The target is an MGS-like domain-containing protein from Mesangiospermae.

Target sequence: MLDGCVKNLHPKVHGGILARRNLKHHMEALNEHEIGTIDVVVVNLYPFYDKVSSTSGISFEDGIENIDIGGLAMIRAAAKNHRYVLVKVDPKDYPELLEYLKGNQGDEMFCRKLAWKAFECVASYCSEVSEWLWKQTGVGSIFKGRAS

Starting antibody Fv, heavy (HC) and light (LC) chains, each numbered sequentially: VH: QVQLQQSDAELVKPGASVKISCKASGYTFTDYFIHWAKQKPEQGLEWIGYIDPENGGTKYNEKFKGKATLTADKSSSTAYMQLNSLTSEDSAVYFCKRTPKHHWGQGTTLTVSS VL: DIQMTQSPASLSVSVGETVTITCRASENIDNYLAWYQQKQGKSPQLLVYAASRLDDGVPSRFSGSGSGTQYSLKINSLQSEDFGSYYCQHGYGDEITFGGGTRLEIK

Co-folded model of the target and the binder:
């Protein structure tokens, strides 16, 4: 259970994503720890509100268990290292994924656009989680007023 | 069947402006950048700039700032390059190019002649 | 600005020979380099991207190599259809620059 929950946060996964391929000491660290590079990250974040609102009578604890941690972390890591890692978050583009891999060639500015789209996806997800948590406080107006 | 169809050749007088079009078909226009390049006869390629049709963001080669203006119309899937204050040095073939998955337009010949 | 120095400017060779075209960048471009072939009167065509990856349909006699500031395009066993102009292009950072080109003429 906990091992499954933290599997996507494992140092081998994040090391493989975050290593900057042009830095010798990063690549030596991967080799020393027997970590392979991860050049493509594809994560489909299911919209949080859809997930919790489709379940009648969901408890607070079940809602918490539905918060994605590892997926968001992988998206953010790949986007941070966009020069070397392709990140894809839109499931409509999966049939064309191979073509997008080829399209990352020779144009860093497009990698930056993909990084922006990845962070926009994360921001939207976190905004939904934040709104749901506000509704779970029982006194949502107190938190809403404080944020404004 | 990705296609970038550029507007016809132009013959213009010095001092005028021209607007060259690049109509995209066979793909989702807003998913890709459109770059523009200049090539004088028997000479190499020179990058002008690019536009992101999704948000209108542009980047220009410093040499072409003030000379070229890039725009895009999502509704017609068409990118445009306007060239201002034309001189004979602007006479060239101009290409649009999609990236990634490189597809080039056929080129538009611009002749600036008095 | 990152300068791209492409050499040679022209080359006259026979069918069956092996040629190498080089590009030197003034700064590290991190393999953000493409090679194009352009036939007279035509649009450029992609050969190699990411310094060493062949585009689909490009014959295996073409290969790209290099890293950092030094890059090469190699053509083994030249064919008559390989004549034309060749350009390297970097896309590192927020700049794009073409090399000066290499005119490849078949004897």
């Amino acid at each position: 259970m906990l091992d499954g929950c933290v599997k996507n946060l494992h140092p081998k996964v994040h090391g493989g994503i975050l290593a900057r391929r042009n830095l010798k000491h990063h690549m030596e660290a991967l080799n020393e720890h027997e970590i392979g590079t991860i050049d493509v990250v594809v994560v489909n974040l299911y919209p949080f509100y859809d997930k919790v609102s489709s379940t009648s009578g969901i408890s607070f604890e079940d809602g918490i268990e539905n918060i994605d941690i590892g997926g968001l972390a992988m998206i953010r890591a790949a986007a941070k290292n966009h020069r070397y890692v392709l990140v894809k978050v839109d499931p409509k583009d999966y049939p064309e994924l191979l073509e997008y891999l080829k399209g990352n060639q020779g144009d860093e500015m497009f990698c930056r656009k993909l990084a922006w789209k990845a962070f926009e996806c994360v921001a939207s997800y976190c905004s939904e989680v934040s709104e749901w948590l506000w509704k779970q406080t029982g006194v949502g107006s107190i938190f809403k007023g404080r944020a404004s | 069947q990705v296609q970038l169809q550029q507007s016809d050749a132009e013959l213009v007088k010095p001092g005028a402006s021209v607007k060259i079009s690049c109509k995209a078909s066979g793909y989702t226009f807003t998913d890709y950048f459109i770059h523009w390049a200049k090539q004088k006869p028997e000479q190499g390629l020179e990058w002008i700039g690019y536009i992101d049709p999704e948000n209108g963001g542009t980047k220009y080669n410093e040499k072409f700032k003030g000379k070229a203006t890039l725009t895009a119309d999502k509704s017609s899937s068409t990118a445009y390059m306007q060239l201002n204050s034309l001189t004979s040095e602007d006479s060239a073939v101009y290409f649009c190019k999609r990236t990634p998955k490189h597809h080039w337009g056929q080129g538009t010949t611009l002749t600036v002649s008095s | 600005d990152i300068q791209m120095t492409q050499s040679p400017a022209s080359l006259s060779v026979s069918v069956g020979e092996t040629v190498t075209i080089t590009c030197r960048a003034s700064e590290n471009i991190d393999n953000y380099l493409a090679w194009y072939q352009q036939k007279q009167g035509k649009s450029p065509q992609l050969l190699v991207y990411a310094a060493s990856r062949l585009d689909d349909g490009v014959p295996s006699r073409f290969s790209g190599s290099g890293s950092g500031t030094q890059y090469s395009l190699k053509i083994n066993s030249l064919q008559s259809e390989d004549f034309g102009s060749y350009y390297c292009q970097h896309g590192y950072g927020d700049e794009i620059t073409f090399g000066g080109g290499t005119r490849l003429e078949i004897k």

Every structure and binding effect here is a computer prediction, not a measurement.

## Variant 1: CDR-L2

Binding-wise, the LC A50Y variant is predicted to improve on the start. The starting antibody cannot be placed reliably, but now LC Tyr50 rests against the target's Gln105 (from here on, residues without HC or LC are the target's). The ring probably gives that loop a surface alanine cannot offer. This becomes our baseline, the design we build on.

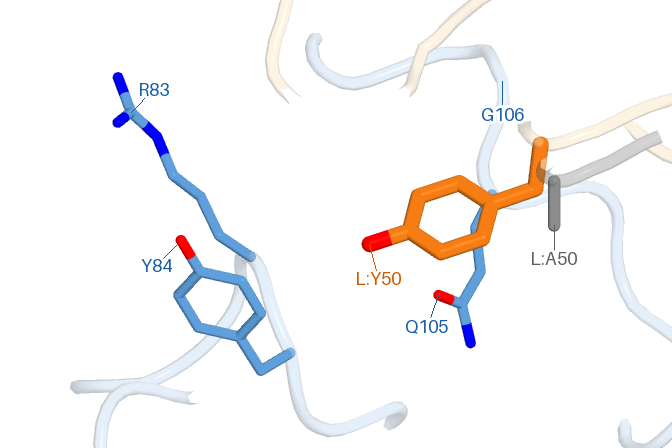
LC A50Y near Arg83, Tyr84 and Gln105, with the old side chain gray, the new one orange and target residues blue. The close-ups each come from a single predicted structure, whose polar contacts are dashed; the description keeps to bonds found in a majority of the models.

## Variant 2: CDR-H2 and CDR-L2

Following HC Y50V and LC Y50T, the complex shows severely impaired predicted binding. In the baseline, HC Tyr50 meets Met109 and LC Tyr50 meets Gln105. With both rings replaced by short, branched side chains, no reliable binding position emerges. We keep the tyrosines.

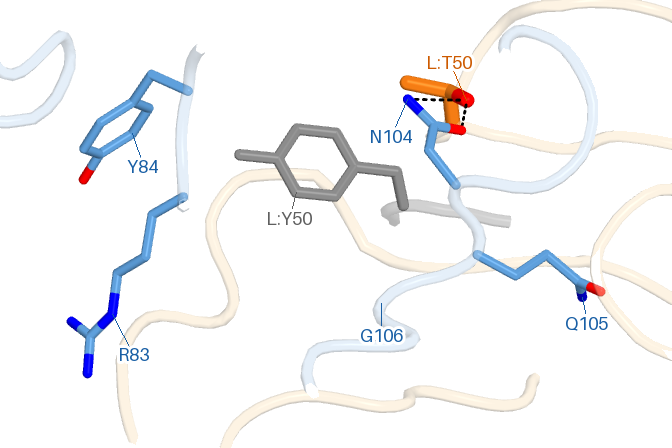
LC Y50T near Arg83, Tyr84 and Gln105.

## Variant 3: CDR-L2 and CDR-L3

Judged against the baseline, LC D56A with LC Y92P has a much looser predicted hold. LC Asp56 forms a salt bridge with Lys102, while LC Tyr92 leans on Arg83 and hydrogen-bonds to it. Neither replacement can make those polar links, and the placement becomes uncertain. We discard both.

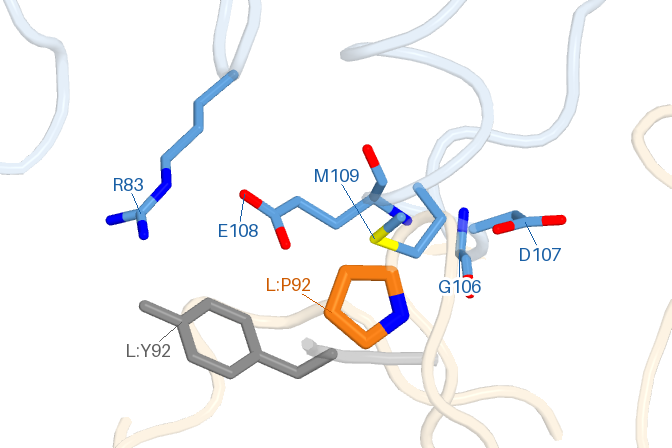
LC Y92P, laid onto the baseline pose, near Arg83 and Glu108.

## Variant 4: CDR-H1 and CDR-H2

The variant with HC Y32W and HC D52Q is predicted to be badly impaired. HC Tyr32 only grazes Glu99, Tyr100 and Phe110, whereas HC Asp52 salt-bridges Lys113, a pairing neutral glutamine cannot keep. Without a trustworthy model, we cannot divide the blame. The baseline stands.

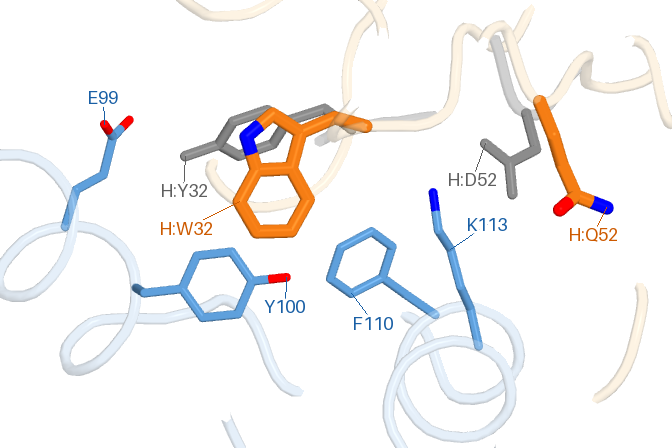
HC Y32W and HC D52Q, laid onto the baseline pose, near Tyr100, Phe110 and Lys113.

## Variant 5: CDR-H1 and CDR-L3

Following HC Y32W and LC I96R, the modelled complex shows improved binding. The larger ring of HC Trp32 settles against Glu99, Tyr100 and Phe110, which tyrosine only brushed. LC Arg96 forms a salt bridge with Asp107, where isoleucine had no lasting contact. We carry both forward. Tryptophan evidently can fit, which casts suspicion on HC D52Q in the previous variant.

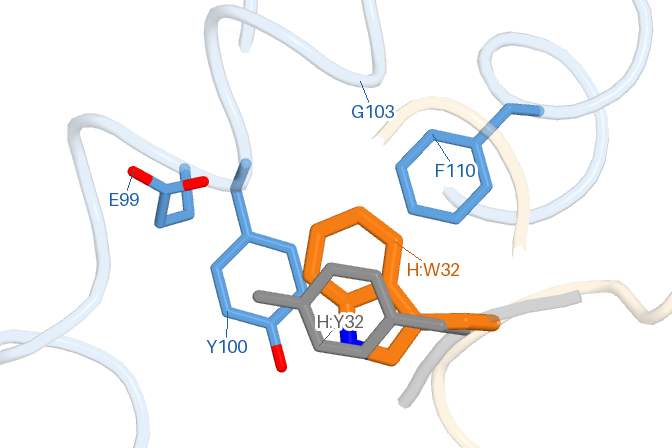
HC Y32W near Glu99, Tyr100 and Phe110.

## Variant 6: CDR-L1

Against the new baseline, the LC D30G variant's predicted hold is far looser. LC Asp30 salt-bridges Arg83 and hydrogen-bonds to Tyr84. Glycine can do neither, and the antibody no longer docks convincingly. This is a single change, so we can attribute the loss to this position. Aspartate stays.

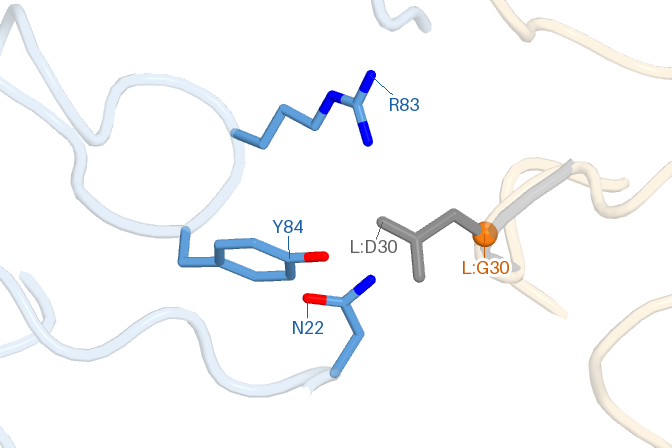
LC D30G, laid onto the baseline pose, near Arg83 and Tyr84.

## Variant 7: CDR-H1 and CDR-L3

For HC W32I with LC G93K, predicted binding is greatly impaired, and the placement is unreliable. Isoleucine lacks the broad face HC Trp32 presents to Glu99, Tyr100 and Phe110. LC Gly93 hydrogen-bonds to Glu108 through its backbone, and a long side chain might crowd that approach. We keep neither.

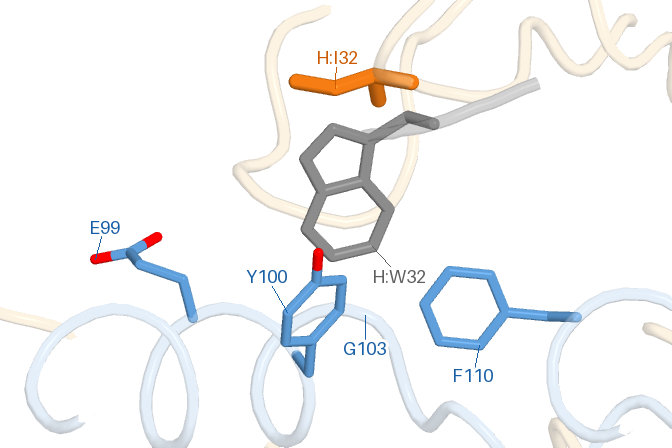
HC W32I near Glu99, Tyr100 and Phe110.

## Variant 8: CDR-H1

Following HC T28N, the complex shows essentially unchanged predicted binding. Neither threonine nor asparagine makes lasting contact with the target here, which probably explains the indifference. Threonine remains.

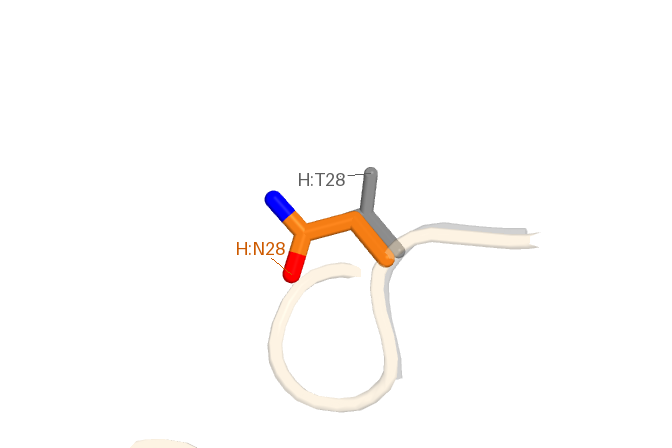
HC T28N, with no target residue close enough to draw.

## Variant 9: CDR-H2, CDR-L1 and CDR-L3

Combining HC D52P, LC Y32F and LC Y92S leaves the predicted hold much looser than the baseline's. Proline removes the charge that pairs with Lys113. Phenylalanine keeps the ring lying along Gln105 to Glu108, but lacks the hydroxyl for bonding to Arg83's backbone. Serine gives up the ring against Arg83 and Glu108. No dependable pose remains, and we drop all three.

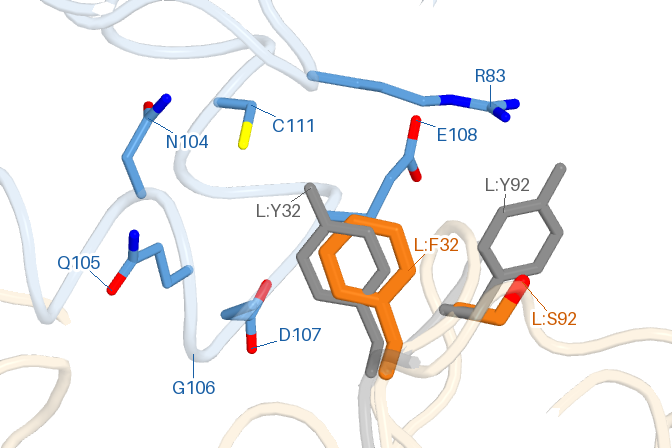
LC Y32F and LC Y92S, laid onto the baseline pose, near Arg83, Gln105 and Glu108.

## Variant 10: CDR-H1, CDR-H2 and CDR-L1

Binding-wise, the variant with HC D31V, HC Y50V and LC Y32D is predicted to be impaired. HC Val31 removes a negative charge near Asp93 and touches Glu96, but loses the hydrogen bond to Tyr100. HC Val50 still reaches Met109. LC Asp32, however, loses all the tyrosine's steady contacts. A short acid beside Asp107 and Glu108 is the likeliest culprit. The baseline holds.

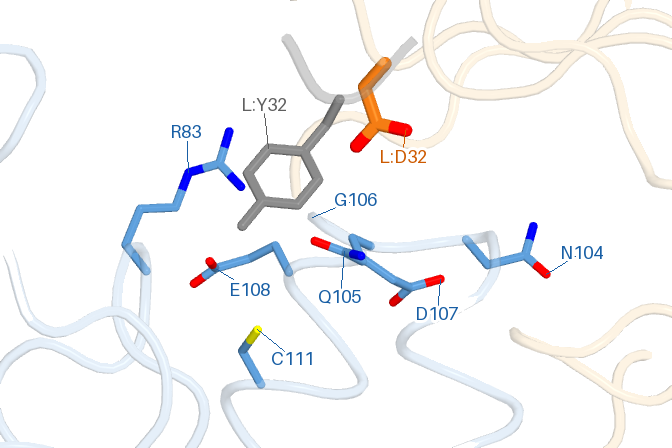
LC Y32D near Arg83, Gln105, Asp107 and Glu108.

## Variant 11: CDR-L1 and CDR-L3

Following LC D30E and LC D94E, predicted binding falls sharply, and the docking becomes uncertain. Both changes preserve charge and add one carbon. LC Asp94 only skims Met109 and Arg112, while LC Asp30 engages Arg83 and Tyr84. Recalling the glycine result, we might infer that LC position 30 needs both charge and the right length. Both aspartates stay.

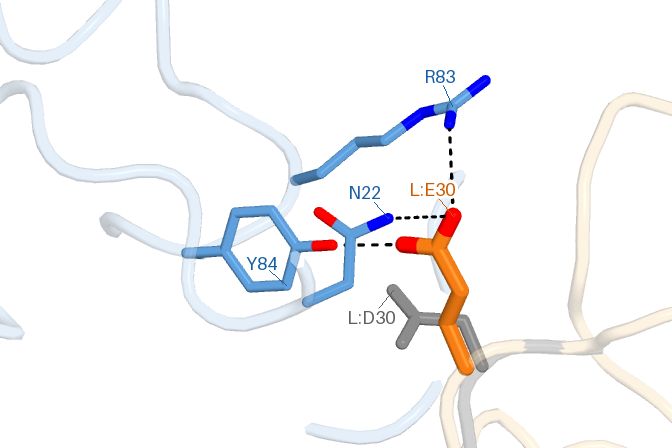
LC D30E near Arg83 and Tyr84.

## Variant 12: CDR-L1 and the LC framework

Judged against the baseline, LC Y32W with LC Y49R has a firmer predicted hold. LC Trp32 gives up the hydrogen bond to Arg83's backbone but lies against Arg83, Gln105 and Glu108. LC Tyr49 rested on Lys102 and Gln105; arginine instead hydrogen-bonds to the backbones of Lys102 and Asn104 and contacts Gly103 and Gly106. A long hydrogen-bond donor plausibly suits this glycine-rich turn. Both enter the baseline.

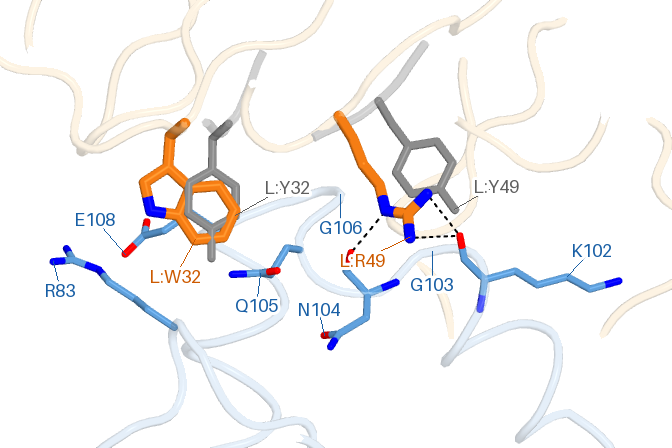
LC Y32W and LC Y49R near Arg83, Lys102, Asn104 and Glu108.

## Variant 13: CDR-H1 and CDR-L3

The variant with HC D31P, LC G93E and LC D94N is predicted to be severely impaired. Proline trades a backbone hydrogen bond to Tyr100 for one to Lys113. LC Glu93 gains a salt bridge with Arg83, but neutral LC Asn94 loses one with Arg112. CDR-H3 also loses contacts with Gly106 and Asp107, suggesting a wider disturbance. We reject the set.

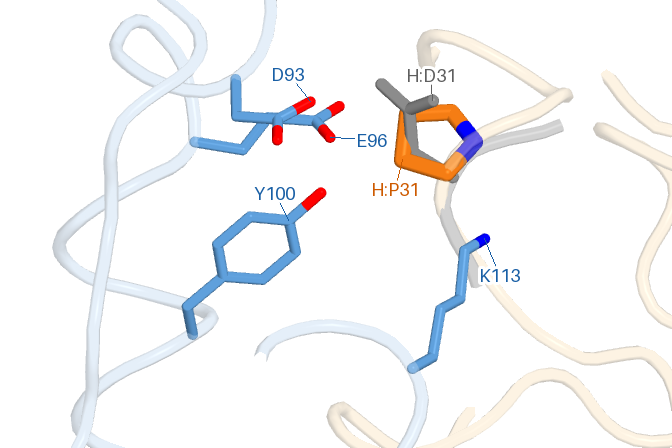
HC D31P near Asp93, Glu96, Tyr100 and Lys113.

## Variant 14: CDR-H1 and CDR-L2

Following HC W32Y and LC Y50A, the complex shows much weaker predicted binding. Both restore starting residues, removing the tryptophan against Glu96, Glu99 and Tyr100 and the tyrosine against Gln105. The placement is again unreliable, so the other gains apparently cannot compensate. The larger side chains stay.

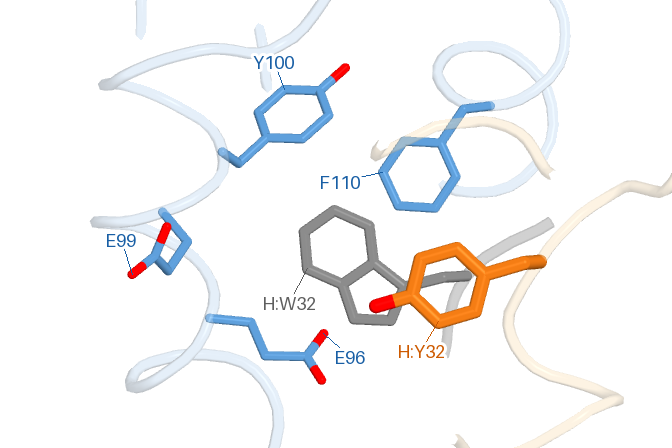
HC W32Y near Glu96, Glu99 and Tyr100.

## Variant 15: CDR-H2 and CDR-H3

With HC Y50D and HC R98S, the predicted hold is looser than the baseline's. HC Tyr50 covers Met109, and HC Arg98 salt-bridges Glu99. Neither shorter replacement keeps a steady contact, and aspartate is a poor partner for hydrophobic methionine. We keep the baseline.

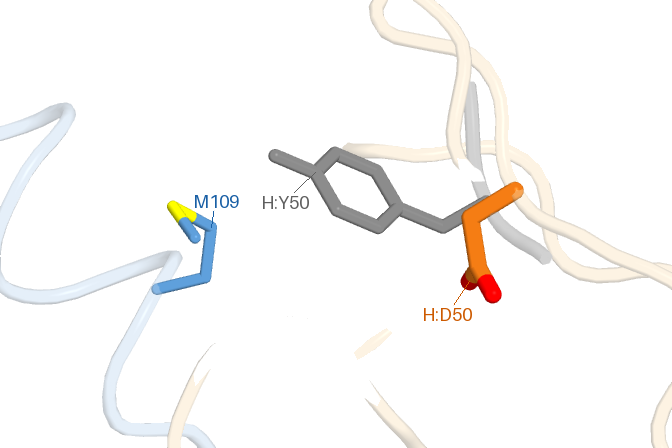
HC Y50D near Met109.

## Variant 16: CDR-H1 and CDR-L3

Binding-wise, the variant with HC D31K, LC G91N and LC Y92K is predicted to be improved. HC Asp31 sat uncomfortably near Asp93 and Glu96. Lysine salt-bridges Asp90 and Asp93 and keeps the backbone bond to Tyr100, though it approaches the positive Lys117. LC Asn91 and LC Lys92 contact the target only lightly, as their predecessors did, and LC Asp94 loses its bridge to Arg112. The charge reversal is the likeliest source of the gain, but it is never tested alone. We keep all three.

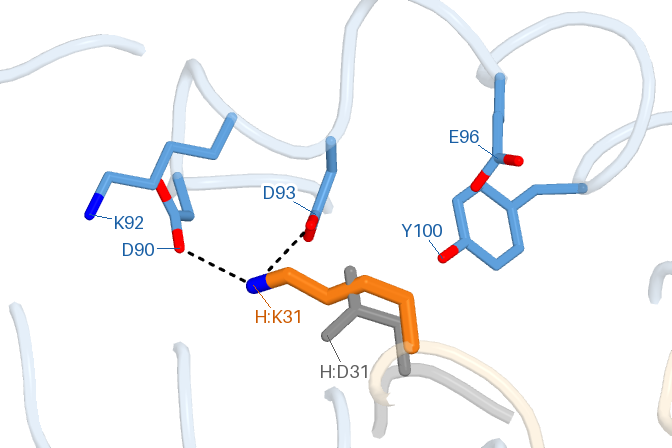
HC D31K near Asp90, Asp93, Glu96 and Tyr100.

## What the predictions favor

Variant 16 is the best design overall, with a confidently modelled interface and far better predicted binding than the start. It carries HC D31K and Y32W, and LC Y32W, Y49R, A50Y, G91N, Y92K and I96R.

Final sequences: VH: QVQLQQSDAELVKPGASVKISCKASGYTFTKWFIHWAKQKPEQGLEWIGYIDPENGGTKYNEKFKGKATLTADKSSSTAYMQLNSLTSEDSAVYFCKRTPKHHWGQGTTLTVSS VL: DIQMTQSPASLSVSVGETVTITCRASENIDNWLAWYQQKQGKSPQLLVRYASRLDDGVPSRFSGSGSGTQYSLKINSLQSEDFGSYYCQHNKGDERTFGGGTRLEIK

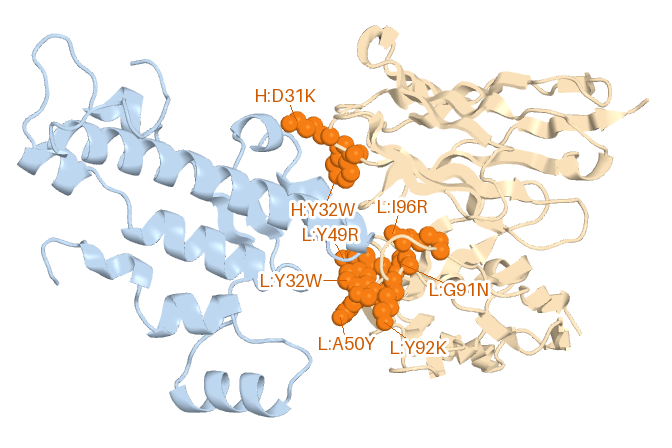
The final complex, with the target pale blue, the binder pale orange and side chains that differ from the start as orange spheres.

So what does this target want? First, the predictions favor broad aromatic side chains: HC Trp32 against Glu96, Glu99 and Tyr100, LC Trp32 against Gln105 and Glu108, and LC Tyr50 against Arg83, Tyr84 and Gln105. HC Phe33 and HC Tyr50 cover the hydrophobic patch around Met109.

Second, they favor charges matched locally. HC Lys31, HC Arg98 and LC Arg96 answer the acidic Asp90 and Asp93, Glu99, and Asp107, respectively. HC Asp52 and HC Glu54 meet Lys113, and LC Asp56 meets Lys102. LC Arg49 supplies hydrogen bonds to the backbone of the glycine-rich turn.

Finally, they argue against shrinking those aromatics, placing acids beside the target's acidic patches, or removing the charge at HC position 52, though most of that evidence comes from combined changes. LC Asp30 is also best left alone: it makes no steady contact in the final model, but both variants replacing it are predicted to bind far worse.